Scientist: The target is FMN dependent NADH:quinone oxidoreductase from Pseudomonadota.

Target sequence: MNHKVLVIRSSIKTDGGFSGQLVDNFLTELKEVIPEASIVVRDLHAQQIPHLNAVTMDALYGGDASSAEASAALQLSNELIEELQEADRVVIGLPRYNFGAPSILHAWVDYLVRAGVTFNYVDGAPVGLINDKPVHVLNTSGGVYSQSSDSLAGWLTQTLGFIGLQRVEFIYAEGLGMGEESLAKGLAAARSQIQHSIESMGARPRLSLAAAQGR

Starting minibinder: RPANAAEKKRFRETNLRLGKKAARRYRDEGSEAGRAQAQYFIRELRKAAKIDPDAEPAADEVERILNS

The two are predicted to dock like this:
Amino acid sequence: MNHKVLVIRSSIKTDGGFSGQLVDNFLTELKEVIPEASIVVRDLHAQQIPHLNAVTMDALYGGDASSAEASAALQLSNELIEELQEADRVVIGLPRYNFGAPSILHAWVDYLVRAGVTFNYVDGAPVGLINDKPVHVLNTSGGVYSQSSDSLAGWLTQTLGFIGLQRVEFIYAEGLGMGEESLAKGLAAARSQIQHSIESMGARPRLSLAAAQGR
Amino acid sequence: RPANAAEKKRFRETNLRLGKKAARRYRDEGSEAGRAQAQYFIRELRKAAKIDPDAEPAADEVERILNS
């Protein structure tokens, strides 16, 4: 029985950029602790998710699915949701563009938020329907954002929490655009955060009561 | 344009697969999230039956598992 790791790559750079390097580092160390881990990659640059339009949004929210466009949107959304549901752990490479997430990551989130599938209302309150699992966000930025309230982290944590993912961890590689010394320090700090995250996994039973993974 | 036969078949097969997985989570683990998801996929399959008749028995199969 394999530990399934879903990897979301969102860099627009063909070599994956710094966020791709951090993802690769994380996966290398993860495999040392969980050697049976199987990796599934969703590269949002290589396989771009279309922006929503009126037709596709209507289809995703229970409307007409009879057209090719509506059917394709539902098919893609169902595939993305299945990947997320089946994963035991999620790793997101997340370069910061213009203070926020890449537009291709926003499109991924847009296709995940589905009434009746990833959230529902119970007694007038929203309830997430995706089985909870750890989400590691490897965020890279030219500037520094971790010293105060970070709106990107807030937005992504809230949005993933809405569909049921309540264990979101941000690992920051920041100051990468602030000169050679800052670049080296930012990457070293990120590697230290990665090591701490991986060590925390080793200190916990891998199979403890996460019987919740099917919910 | 209208969805073609291959697109309709892929839609049916995906909703059937996801519906059965969700129904089993409810049946085997008591997952209320699984029940809600299975009910959603049953509804989608029954709507699809208007243009793909094979979606009706697919919906019936998910419902049978959900209620077993």

All structures and binding outcomes here are computational estimates, and none has been measured.

The first trial is L18A. What happens to the binder without this helix 1 leucine, which rests against the target's N78 and E82?

Colleague: It ranks far worse than the start, our reference, and cannot be placed reliably on the target. Alanine is probably too short to cover that patch of target helix.

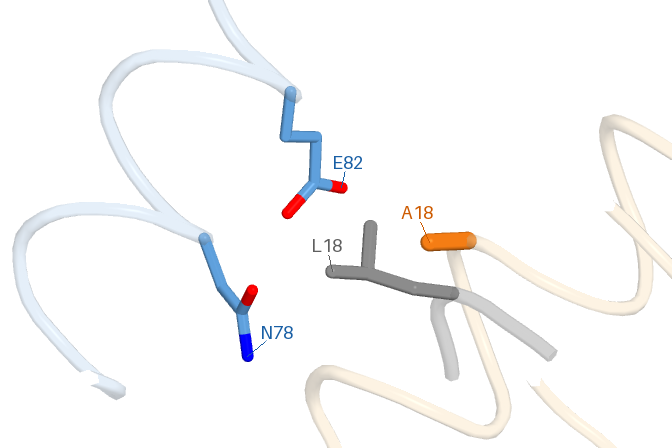
L18A beside target N78 and E82, with the old side chain gray, the new one orange and target residues blue. Dashes in these pictures mark polar contacts in a single prediction; the text follows the consensus of the predictions, so the two can differ.

Scientist: What about E7H? That helix 1 glutamate lies against A68 in a target loop.

Colleague: Predicted binding is much weaker. No dependable bound arrangement emerges, so the contacts cannot tell us whether charge or shape is responsible.

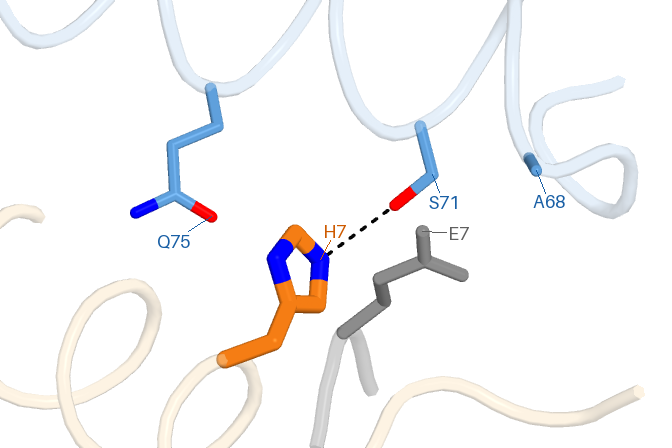
E7H with target A68, S71 and Q75.

Scientist: And R10A, removing a helix 1 arginine that leans on target Q75?

Colleague: That ranks far worse, and the binder's placement becomes uncertain. The starting interface may be too fragile to spare the contact.

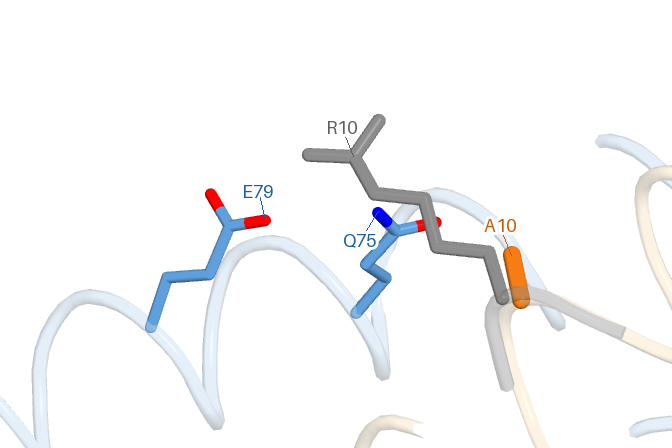
R10A with target Q75 and E79.

Scientist: In binder helix 2, A36 only grazes the target's G116, N120 and L129. What does A36I do?

Colleague: It ranks far better and becomes the reference. Isoleucine settles against those same residues. Its larger, branched hydrocarbon side chain likely fills space that alanine leaves open, burying nonpolar surface.

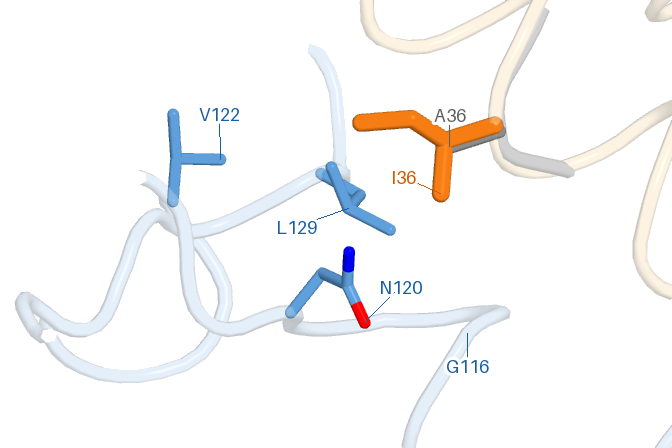
A36I with target G116, N120, V122 and L129.

Scientist: With I36 carried forward, how does K47M fare? The helix 2 lysine hydrogen bonds to the backbone of target loop residue G62.

Colleague: The ranking hardly moves. Methionine has no lasting target contact. Elsewhere, binder K21 gains packing against target E86 but loses its salt bridge to E82, and binder R25 gains a hydrogen bond to the target's L129 backbone. Binder A3 loses its backbone bond to target S66, and binder T14 its packing against target Q75. These shifts may offset one another. The reference keeps lysine.

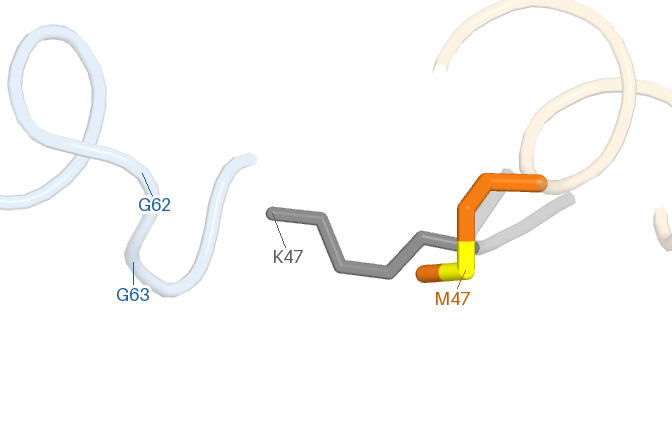
K47M with target G62 and G63.

Scientist: What if K47N puts a short polar side chain in place of that lysine bonded to target G62?

Colleague: Predicted binding is about the same, so the reference stands. Asparagine also lacks a persistent contact, which suggests the lysine's hydrogen bond is dispensable.

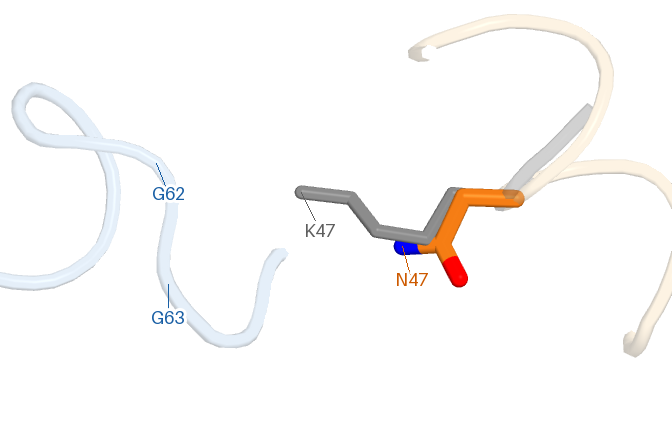
K47N with target G62 and G63.

Scientist: Back on binder helix 1, N15 just brushes target N78. How does N15H compare?

Colleague: It ranks worse. Histidine does form a hydrogen bond to target N78, so the contacts don't explain the decline. An added bond need not improve a design.

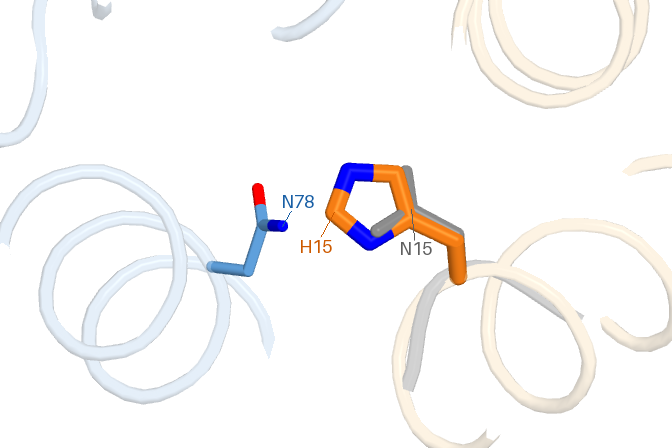
N15H with target N78.

Scientist: A33Y replaces a helix 2 alanine that sits against target L129. What is the result?

Colleague: The binder is predicted to bind far more weakly. Tyrosine touches target V127 as well as L129, while binder E7 gains contact with target A68 and binder Q37 a hydrogen bond to target Q85. Those gains don't account for the result, though accommodating the bulky ring might disturb the overall fit.

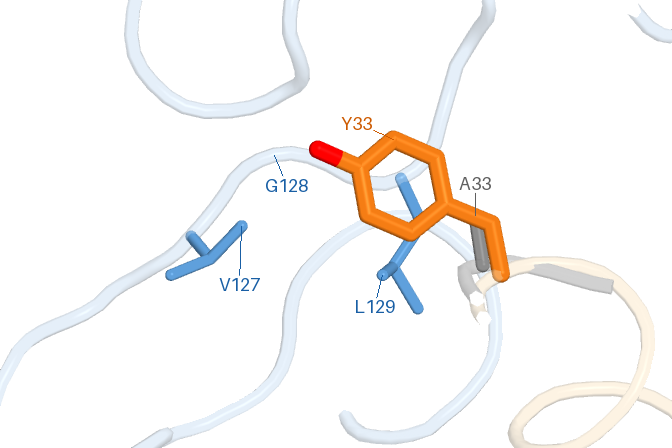
A33Y with target V127, G128 and L129.

Scientist: Binder T14, in helix 1, hydrogen bonds to target Q75 and nestles against Q75 and N78. What comes of T14Y?

Colleague: A worse ranking. The ring lies along target Q75, N78 and E79 without the threonine's hydrogen bond. Binder E7 gains contact with target A68 and binder R10 a hydrogen bond to target Q75, but binder I36 loses its packing against target G116. Tyrosine may suit this polar site poorly and shift the neighboring binder helix.

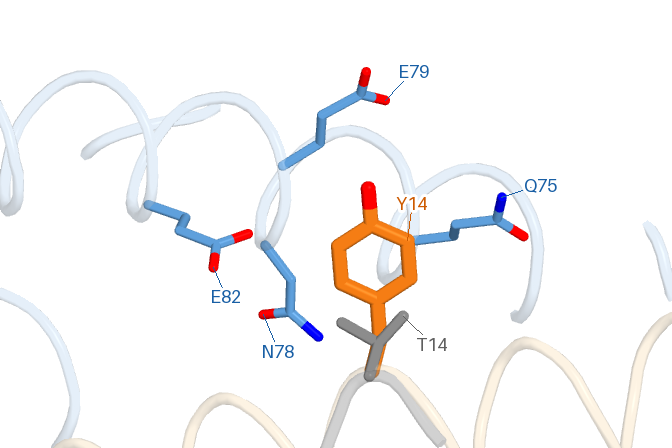
T14Y with target Q75, N78, E79 and E82.

Scientist: In the current reference, binder R10 touches target Q75 and also forms a salt bridge with E79. How does R10K do?

Colleague: It ranks about level and is not adopted. Lysine keeps the contact with target Q75 but not the salt bridge, implying that the bridge adds little.

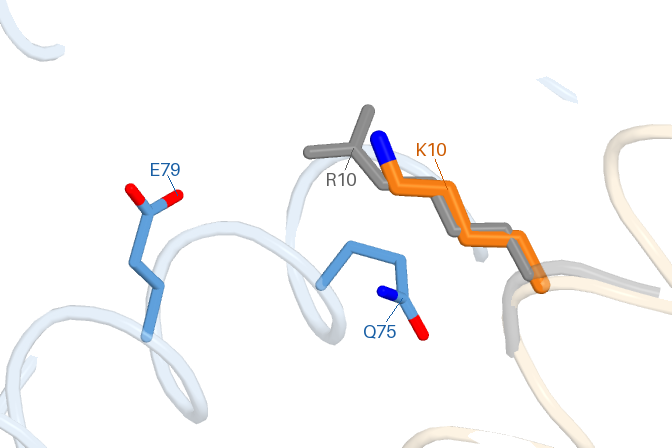
R10K with target Q75 and E79.

Scientist: And R10A on this reference, removing the side chain that reaches target Q75 and E79?

Colleague: This time predicted binding is essentially unchanged, and the reference stays. Alanine only skims target Q75. Since the same replacement ranks far worse without A36I, the isoleucine's packing probably makes the interface less dependent on the arginine.

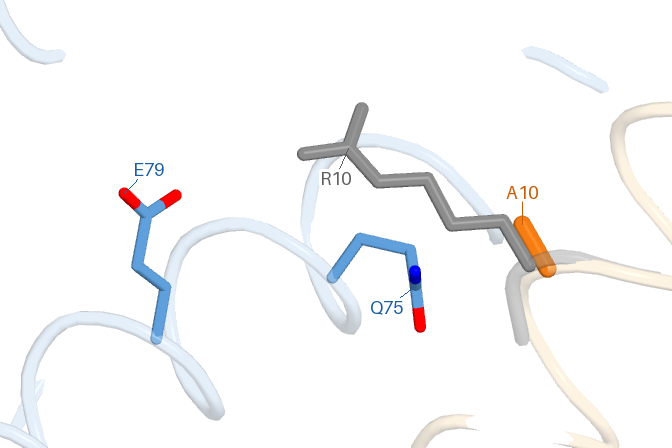
R10A with target Q75 and E79.

Scientist: Binder K21, further along helix 1, forms salt bridges with target E82 and E86. What does K21N change?

Colleague: Very little in the ranking, so lysine stays. Asparagine scarcely reaches either glutamate, suggesting these bridges are not essential here.

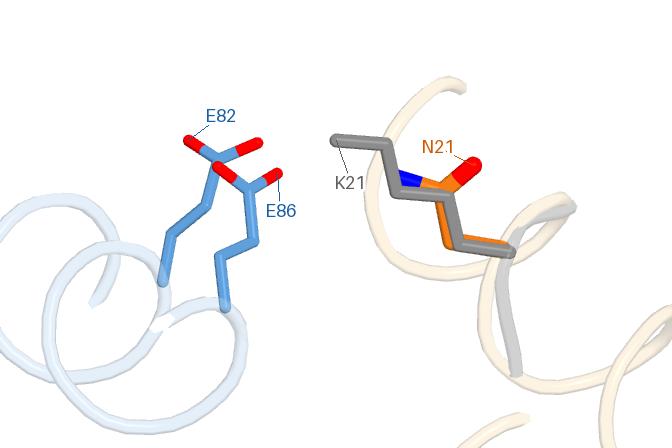
K21N with target E82 and E86.

Scientist: How about R10S, with serine replacing the arginine that contacts target Q75 and E79?

Colleague: It ranks alongside the reference without displacing it. Serine hydrogen bonds to target Q75 through both its backbone and its side chain. With I36 in the binder, position 10 seems to accept quite different residues.

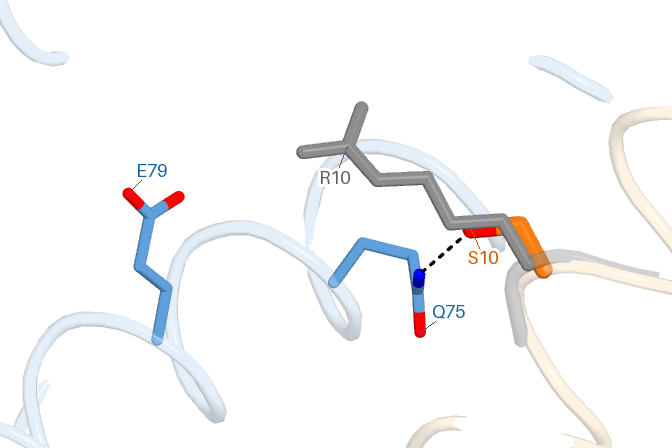
R10S with target Q75 and E79.

Scientist: In the binder's opening loop, P2 lightly touches target S66, S67 and A68. Where does P2R rank?

Colleague: About the same, and proline is retained. Arginine touches that loop just as lightly, which may be why it matters little. Binder Q37 also loses its hydrogen bond to the target's L129 backbone, at no evident cost.

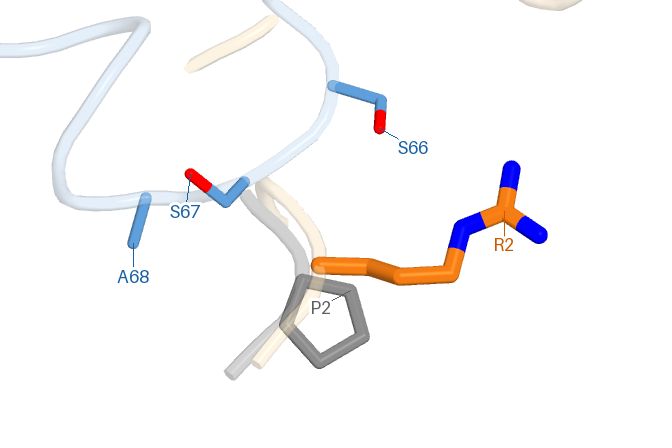
P2R with target S66, S67 and A68.

Scientist: What about K21E, at the lysine paired with target E82 and E86?

Colleague: That variant is predicted to bind more weakly. It puts a negative charge close to both glutamates. Because neutral asparagine is tolerated, repulsion is a likelier cause than the missing salt bridges.

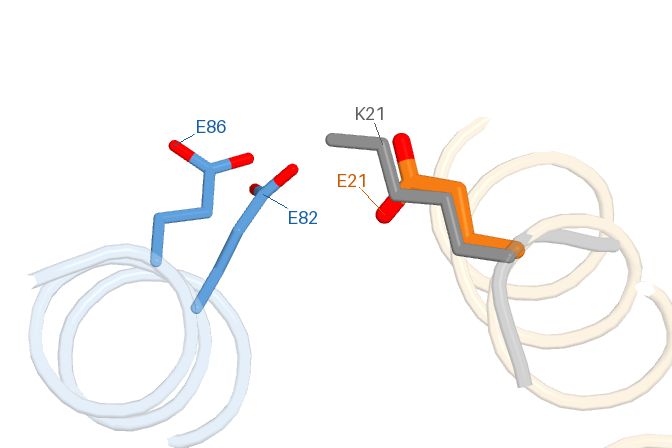
K21E with target E82 and E86.

Scientist: T14Q replaces the threonine that bonds to target Q75 and rests against Q75 and N78. How does it fare?

Colleague: It ranks better and becomes the reference. Glutamine keeps that packing and hydrogen bonds to target N78 and the backbone of Q75. Binder F11 gains contact with target Q75 as binder R10 loses it, and binder Q37 gives up its bond and packing with target L129. A flexible amide probably reaches polar partners here that neither short threonine nor rigid tyrosine engages as well.

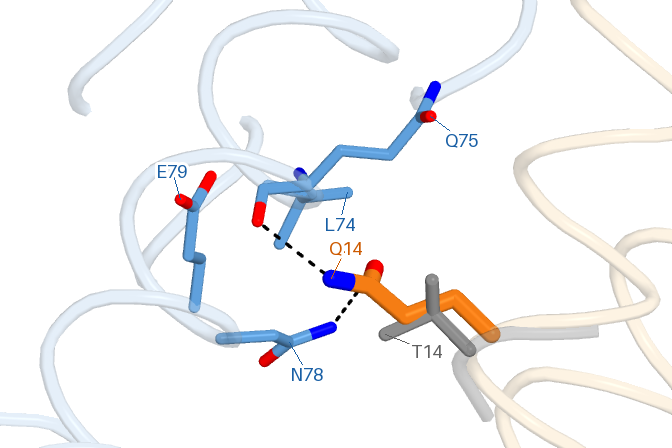
T14Q with target L74, Q75, N78 and E79.

Scientist: Which design ranks best overall?

Colleague: A36I+T14Q, which ranks far better than the start and has a confidently predicted interface.

Its sequence: RPANAAEKKRFREQNLRLGKKAARRYRDEGSEAGRIQAQYFIRELRKAAKIDPDAEPAADEVERILNS

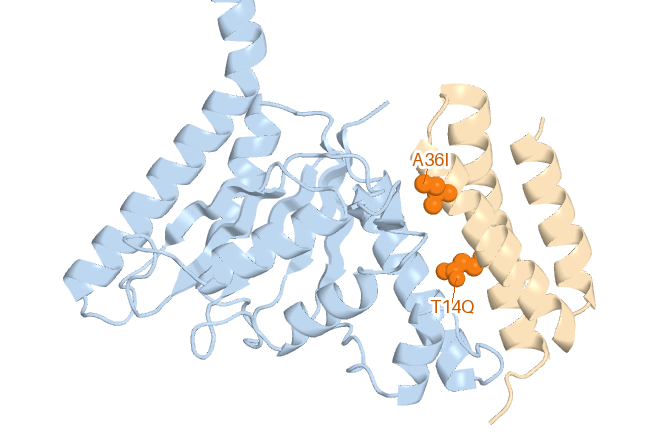
The whole final complex, with the target pale blue, the binder pale orange and the A36I+T14Q side chains as orange spheres.

Scientist: So what does this target want from a binder?

Colleague: The predictions favor a branched hydrophobic residue at binder position 36, against target G116, N120 and L129, and a flexible amide at 14, bonding to target Q75 and N78. They also favor keeping leucine at 18, against target N78 and E82, and a small residue at 33. Glutamate is preferred to histidine at 7, at least in the starting design.

In the modelled interface, binder R1, A3 and I51 meet the target loop and helix around S66 to A68, binder F11 covers target L74 and Q75, and binder R17 pairs with target E82. Binder Q37 and Y40 engage the target loop from R114 to V117. No trial tests these positions.

Once I36 is present, binder positions 10 and 47 tolerate the replacements tried, and 21 can be positive or neutral. The predictions argue against a negative charge at 21, tyrosine at 14 or 33, and histidine at 15, even where those rings add contacts.